# Editing a minibinder against a Clostridium replication initiator protein

The target is a replication initiator protein from Clostridium, possibly just one domain of it.

Target sequence: MEEDLNKLKVIKRRRKSIVRSIVKSDIPNFKSIYAKILYLELEKRKPSTDFEISLEELKHILMVPNLAYVYSHLRLRVLDNIIKEFNEVNSPLQFSYEIIRENEKDMVKFKIKYI

Starting binder: QFELDLDEIIEEVFDINDLLEQLKAEGLSDEQIEEILKSVKKVGKELYDEYMDKIKSEEELKEFIDFLKGDLDLEINNKAMNFEIEELKEEEEQ

Backbone model:
């Protein structure tokens, strides 16, 4: 009860921070909030061309409880949609990913290309 | 072969009244909430059309329902946060 209210307040504060960051940023005109969020996250990691994160860390970055994971195809629909949108707007930052099982966890390996 | 109506599946994954209360509490207008519900139904139909013919067992159906809930939650959050961005941009232009 009190724990749930505190977690909700933290989530709302973080949403406001991310919204303000997006408004202040000069990013491509993405439609999806997840494309906007991921673009800023990948931009912060310049000049890295690869990195790995867990599914839990990706949920945290995108601020979602569920990633719509298609386990049988090892695909993340949210990332597939972001890749498509990055291409459609000719984003100067592009990426691909693969899912790798490491230490009984699903990890997402990003490969980043700067145009 | 599983043939569930899309509305029945959406009722399986959401308490619509609870969703409406949450969106109103976040300060969204009736028009914004209506747009979110339209988008949720559109995404739900797209996933339904893509996956229902491929489901062969109750285990696969349970996986699909969990997946659908996740994807619909993503769309709700997508719309809600984009509305916040639009509102903040309008305030700063004034």
């Amino acid at each position: 009860m009190e724990e749930d209210l505190n977690k909700l307040k933290v989530i709302k504060r973080r949403r406001k921070s991310i919204v303000r960051s997006i408004v202040k940023s000069d990013i491509p005109n993405f439609k999806s909030i997840y494309a906007k969020i991921l673009y800023l996250e990948l931009e912060k990691r310049k000049p890295s061309t690869d990195f790995e994160i867990s599914l839990e860390e990706l949920k945290h970055i995108l601020m979602v409880p569920n990633l719509a994971y298609v386990y049988s195809h090892l695909r993340l629909r949210v990332l597939d949609n972001i890749i498509k949108e990055f291409n459609e707007v000719n984003s100067p930052l592009q990426f691909s990913y693969e899912i790798i099982r490491e230490n009984e966890k699903d990890m997402v390996k990003f490969k980043i290309k700067y145009i | 072969q599983f043939e569930l109506d899309l509305d029945e599946i959406i009722e399986e994954v959401f308490d619509i009244n609870d969703l409406l209360e949450q969106l109103k509490a976040e300060g969204l207008s009736d028009e914004q909430i209506e747009e979110i519900l339209k988008s949720v139904k559109k995404v739900g139909k797209e996933l339904y059309d893509e996956y229902m013919d491929k489901i062969k067992s109750e285990e696969e159906l349970k996986e699909f329902i969990d997946f659908l809930k996740g994807d619909l939650d993503l769309e709700i959050n997508n719309k809600a946060m984009n509305f916040e961005i639009e509102e903040l941009k309008e305030e700063e232009e004034q």

The target's site combines greasy and positively charged side chains. Its helices supply Arg15, Val19, Arg20, Ile22, Val23, Ile33, Tyr34, Lys36, His73, Arg77 and Val78, while loops add Lys31 and the stretch around Pro65. The 94-residue binder meets it mainly through helix 4.

All structures and binding effects here are predicted by computation, not measured in a laboratory. Each mutant edits the best design so far and is compared with it. Residues belong to the binder unless marked as the target's.

## Glutamate 3 to histidine

Does this edit damage the interface?

Result: No, it likely benefits binding. Position 3 sits in a loop, and neither side chain keeps hold of the target, so contacts do not explain the gain. This mutant becomes the best design so far.

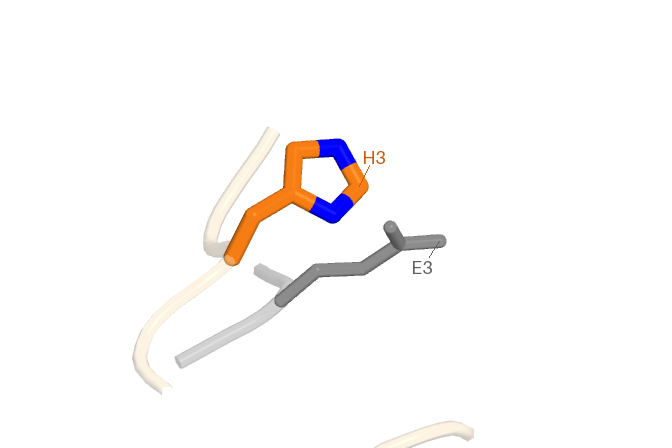
Glutamate 3 to histidine, with no target residue near enough to draw; close-ups show old side chains gray, new ones orange and target residues blue. Here and below, any dashes link polar atoms that lie close in one sampled model; the text counts only contacts that most of the models share.

## Leucine 88 to glutamate

What is the verdict on this edit?

Result: Predicted to be neutral, and not kept. On helix 4, Leu88 rests against target Arg20 and Val23. Glutamate still touches Val23, reaches target Val19 and forms a salt bridge with Arg20. Pairing charges may offset the loss of a greasy side chain.

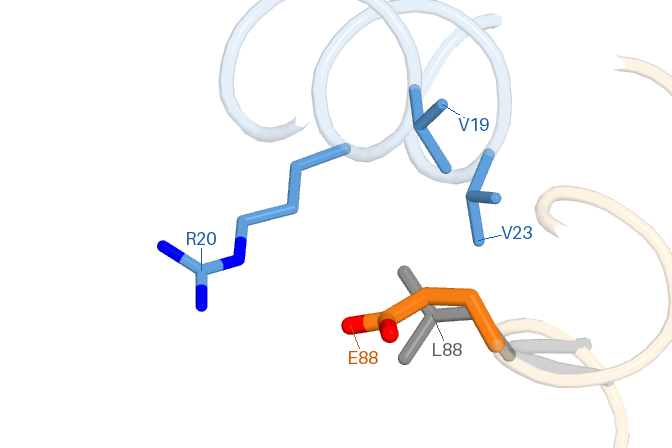
Leucine 88 to glutamate, with target Val19, Arg20 and Val23.

## Phenylalanine 67 to lysine

Is this a good or bad idea for binding?

Result: Neither, as predicted binding holds steady. Phe67, on helix 4, lies against target His73 and Arg77. Lysine keeps only His73, while Asp71 and Leu74 pick up target Tyr69. The ring appears dispensable, but the edit is not adopted.

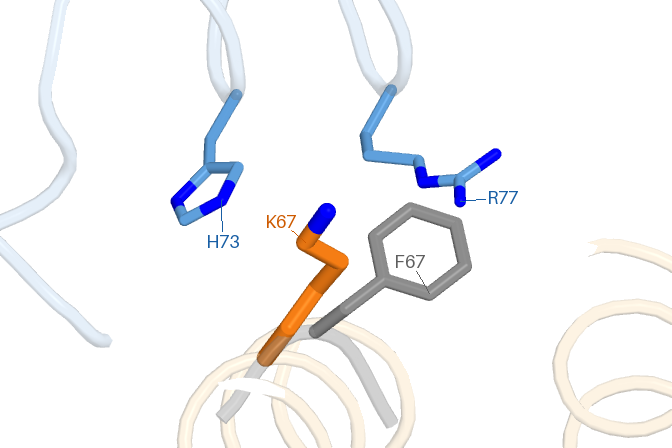
Phenylalanine 67 to lysine, with target His73 and Arg77.

## Alanine 80 to valine, methionine 81 to leucine, asparagine 82 to serine

Do these edits harm the interface?

Result: Yes, binding likely suffers, and they are dropped. All lie on helix 4. Position 80 still only grazes target Arg15, and leucine preserves methionine's contacts with target Arg15 and Ile33. The shorter serine loses Asn82's hydrogen bonds to target Lys36 and the backbone of target Lys31. That is a plausible cause, though no edit is tested alone.

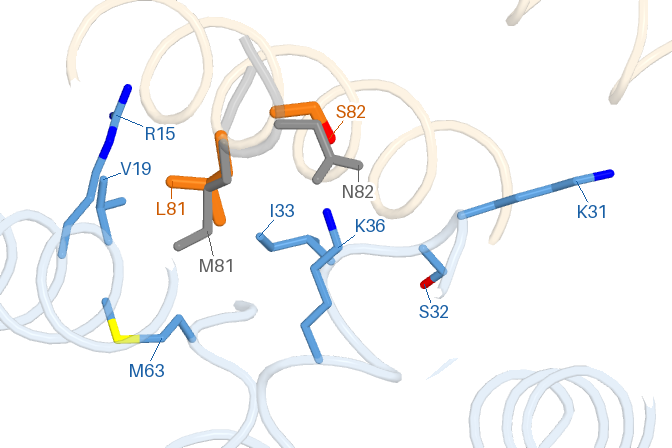
Methionine 81 to leucine and asparagine 82 to serine, with target Arg15, Lys31, Ile33 and Lys36.

## Phenylalanine 67 to histidine, lysine 69 to proline, aspartate 73 to leucine

What is the verdict on these helix 4 edits?

Result: Neutral in the prediction, so none is kept. His67 retains target His73 but lets go of target Arg77. Pro69 loses lysine's faint touch on target Tyr69. Leu73 sits against target Pro65 and Leu67 as aspartate does, suggesting that this contact needs no charge.

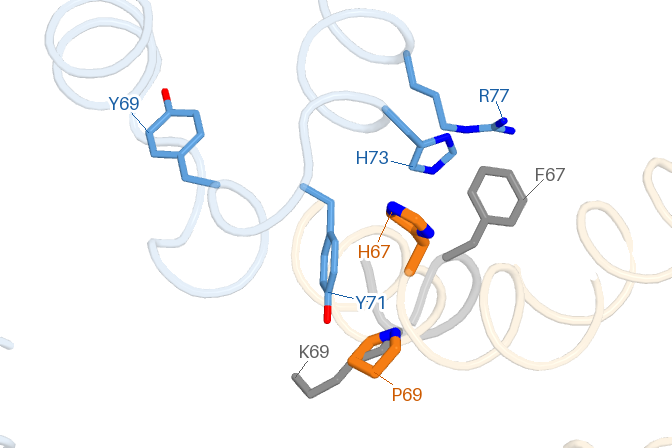
Phenylalanine 67 to histidine and lysine 69 to proline, with target Tyr69, His73 and Arg77.

## Methionine 81 to serine

Good idea or bad idea?

Result: Bad idea, as predicted binding drops, so methionine stays. From the middle of helix 4's binding face, Met81 spans target Arg15 and Ile33. Serine touches only Ile33. A small polar group probably cannot replace a long nonpolar chain lying along arginine's hydrocarbon stem.

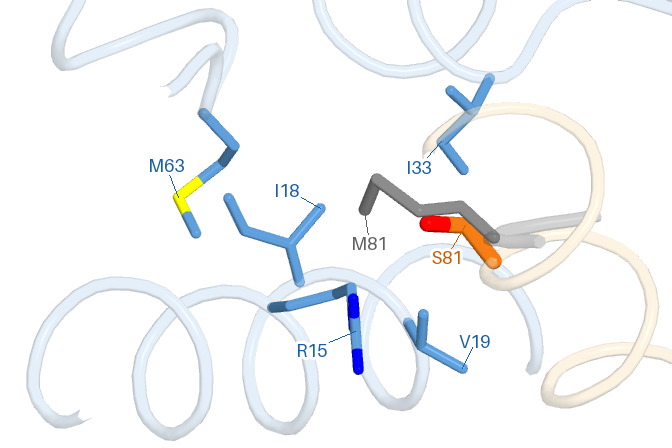
Methionine 81 to serine, with target Arg15 and Ile33.

## Aspartate 66 to asparagine

Does this edit weaken the interface?

Result: No, binding likely holds. Asp66, on helix 4, only brushes target Tyr69, and asparagine makes no lasting contact. The charge seems to matter little, and the edit is set aside.

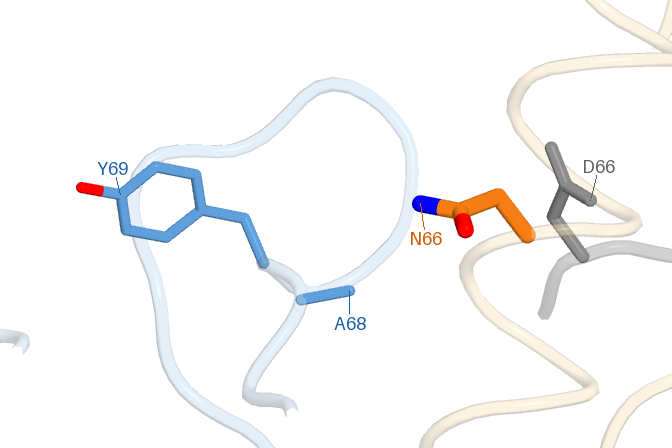
Aspartate 66 to asparagine, with target Ala68 and Tyr69.

## Phenylalanine 67 to tyrosine

How does this edit fare?

Result: It is computed to be neutral and is not kept. Tyrosine holds target His73 but loses target Arg77, while Leu74 gains target Tyr69. The added hydroxyl finds no steady hydrogen bond with the target.

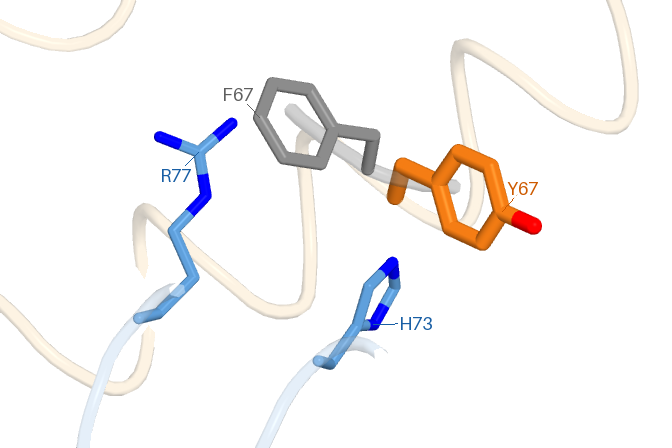
Phenylalanine 67 to tyrosine, with target His73 and Arg77.

## Leucine 74 to aspartate, glutamate 84 to methionine, isoleucine 85 to leucine

Are these helix 4 edits good or bad for binding?

Result: Neither; modelled binding barely moves, and they are left behind. Leu74 nestles against target Tyr34, Val64 and Val78. Aspartate keeps Val64 and the backbone hydrogen bond to Tyr34, and adds hydrogen bonds to the target's loop from Asn66 to Ala68, perhaps compensating for lost packing.

Met84 trades a salt bridge with target Arg15 for packing against it. Leu85 keeps target Val19, Ile22 and Val23 and reaches target Lys36, which loses its hydrogen bond to Asn82.

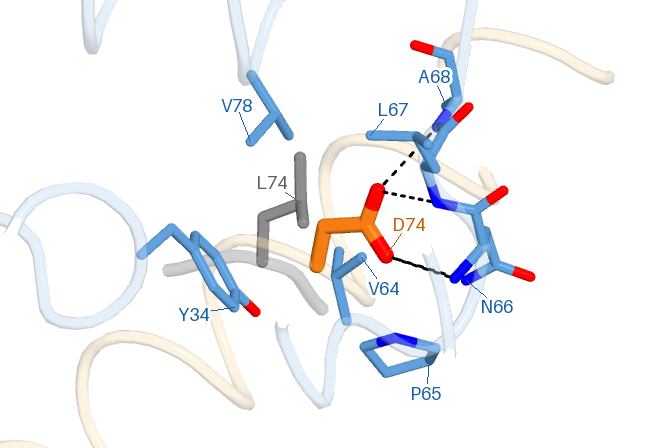
Leucine 74 to aspartate, with target Tyr34, Val64, Asn66, Leu67, Ala68 and Val78.

## Aspartate 66 to alanine, phenylalanine 67 to methionine, leucine 88 to tyrosine

Do these edits damage the interface?

Result: No, binding is expected to hold, though none carries forward. Ala66 loses the light touch on target Tyr69, and Met67 keeps target His73 without Arg77. Tyr88 covers target Val19 as well as Arg20 and Val23, but Ile85 loses Val23, so the larger ring may merely redistribute packing.

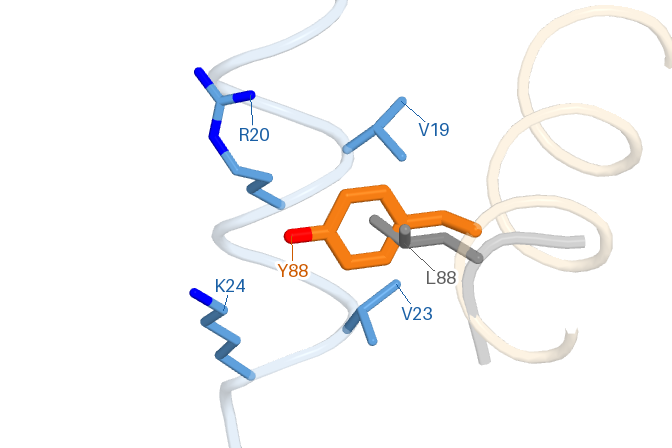
Leucine 88 to tyrosine, with target Val19, Arg20 and Val23.

## Leucine 74 to alanine, asparagine 77 to valine, asparagine 82 to aspartate

What is the verdict on these helix 4 edits?

Result: Strongly detrimental in the prediction, so they are discarded. Ala74 keeps target Tyr34 but cannot reach target Val64 or Val78. Val77 touches target Pro65, giving up hydrogen bonds to target Tyr34 and the backbone of target Met63. Asp82 only grazes target Lys31 and Lys36, lacking asparagine's hydrogen-bond-donating amide. Losing packing and polar anchors together probably explains the large drop, but their shares cannot be separated.

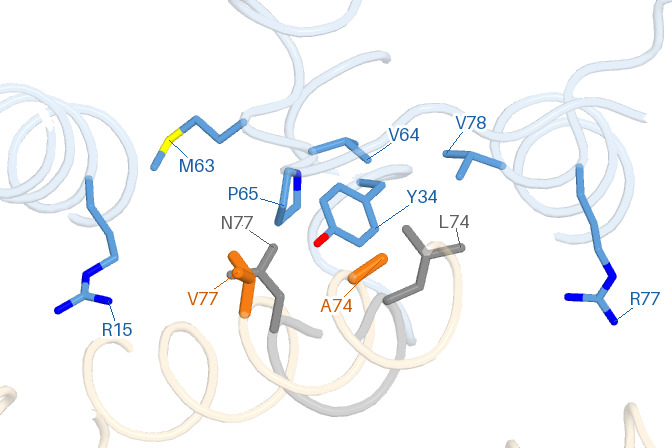
Leucine 74 to alanine and asparagine 77 to valine, with target Tyr34, Met63, Val64, Pro65 and Val78.

## Glutamate 92 to aspartate

Does this help or hurt binding?

Result: Neither, by the prediction, and glutamate stays. Near the end of helix 4, either acid only skims target Val23, so shortening the side chain probably has little to disturb.

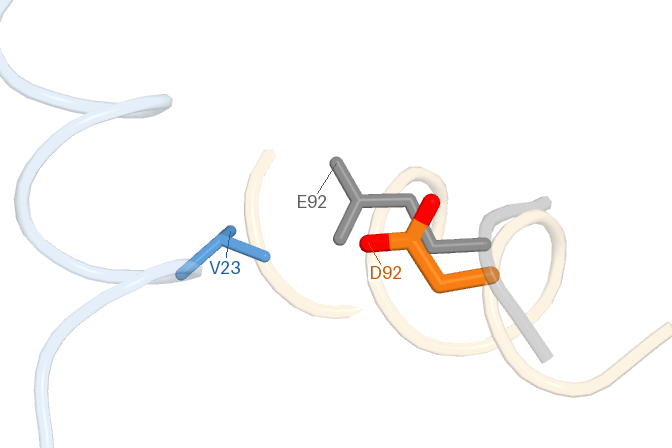
Glutamate 92 to aspartate, with target Val23.

## Phenylalanine 67 to leucine, aspartate 71 to phenylalanine, lysine 89 to glutamate

Do these helix 4 edits harm the interface?

Result: No, binding likely stays level, and they are not adopted. Leu67 loses target Arg77 and hardly reaches target His73. Phe71 replaces aspartate's salt bridge to Arg77 with packing, while Glu50 forms a new bridge to that arginine, possibly compensating. Position 89 touches target Val23 with either charge.

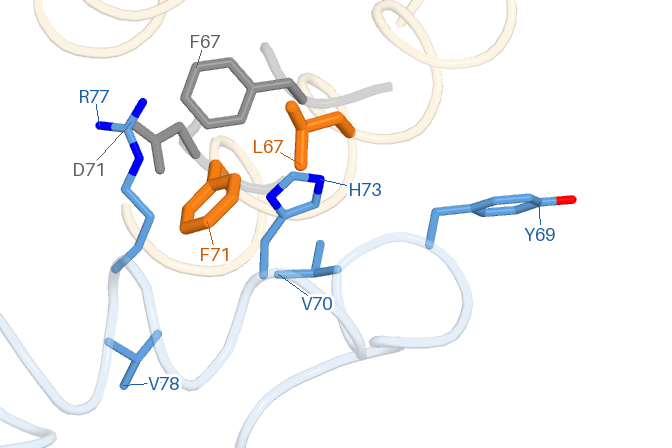
Phenylalanine 67 to leucine and aspartate 71 to phenylalanine, with target His73 and Arg77.

## Aspartate 53 to proline, glutamate 59 to lysine, isoleucine 85 to valine

What is the verdict on these edits?

Result: Predicted to be beneficial, making this the best design so far. Positions 53 (helix 3) and 59 (helix 4) have no steady target contact before or after. The smaller Val85 keeps target Val19 and Ile22 but releases Val23, and Asn82 gains packing against target Ile33. Helix 4 may settle more snugly, but no single edit can take the credit.

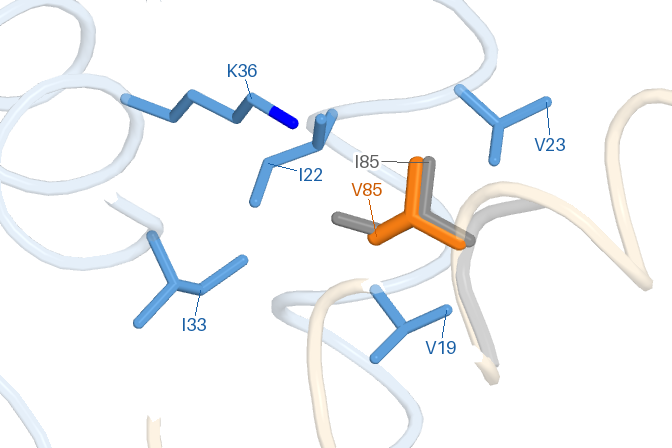
Isoleucine 85 to valine, with target Val19, Ile22, Val23 and Ile33.

## Glycine 44 to alanine, alanine 80 to serine, glutamate 84 to alanine

Are these good or bad ideas for binding?

Result: Neither; computed binding is about the same, and they are not kept. Position 44, on helix 3, stays clear of the target. Ala84 retains target Val19 but loses the salt bridge to target Arg15, as does Glu26, and Met81 loses target Met63. Where Ala80 only grazes Arg15, serine hydrogen bonds to it, which may offset these losses.

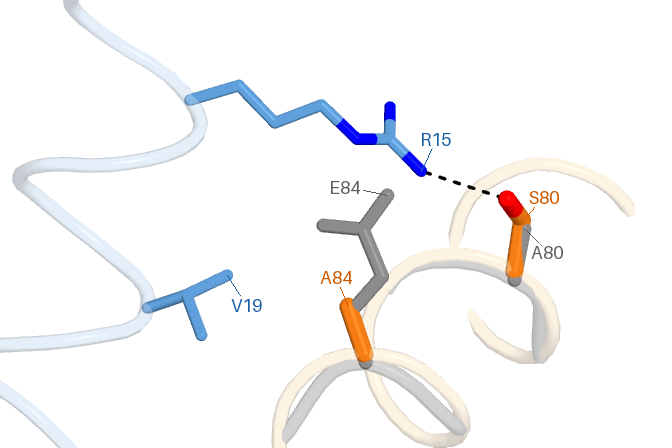
Glutamate 84 to alanine and alanine 80 to serine, with target Arg15 and Val19.

## Aspartate 66 to alanine

Does this edit damage the interface?

Result: No, binding likely holds, and aspartate stays. In this design neither side chain makes a lasting target contact, so there seems little to lose.

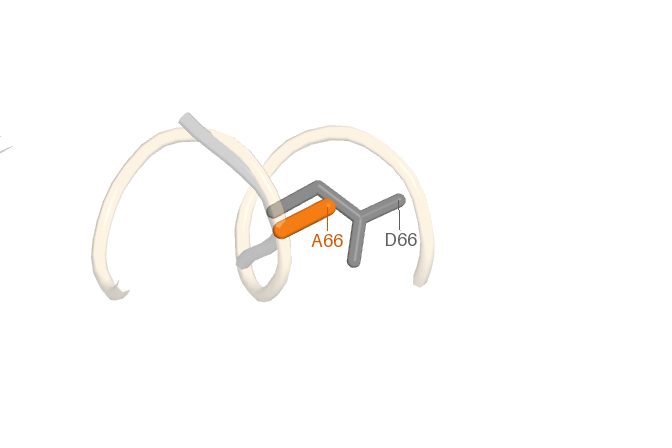
Aspartate 66 to alanine, with no target residue near enough to draw.

## The final design

The best design overall carries glutamate 3 to histidine, aspartate 53 to proline, glutamate 59 to lysine and isoleucine 85 to valine. It is predicted to bind better than the starting binder, with a confidently modelled interface.

Final binder: QFHLDLDEIIEEVFDINDLLEQLKAEGLSDEQIEEILKSVKKVGKELYDEYMPKIKSEKELKEFIDFLKGDLDLEINNKAMNFEVEELKEEEEQ

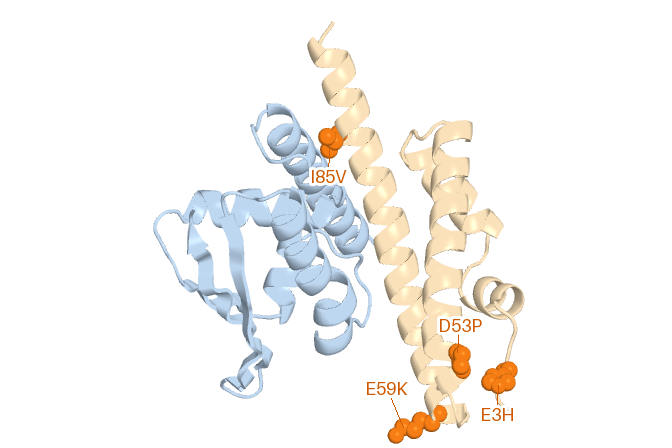
The final complex, with the target pale blue, the binder pale orange and side chains that differ from the start as orange spheres.

## What this target wants

The predictions favor an interface carried by the middle of helix 4. Position 81 suits a long nonpolar side chain across target Arg15 and Ile33. Asparagines at 77, 78 and 82 supply hydrogen bonds around target Tyr34 and to nearby target backbone. Position 74 suits leucine against target Val64 and Val78, or possibly aspartate bonded to the adjoining loop. Position 85 suits a branched nonpolar residue against target Val19 and Ile22, with valine in the best design.

Positions 66, 67, 73, 88, 89 and 92 appear tolerant, and the salt bridges from 71 and 84 seem replaceable when other contacts form. The predictions argue against serine at 81 and, less certainly because those edits come in groups, against replacing Asn82 or stripping the contacts of 74 and 77 together.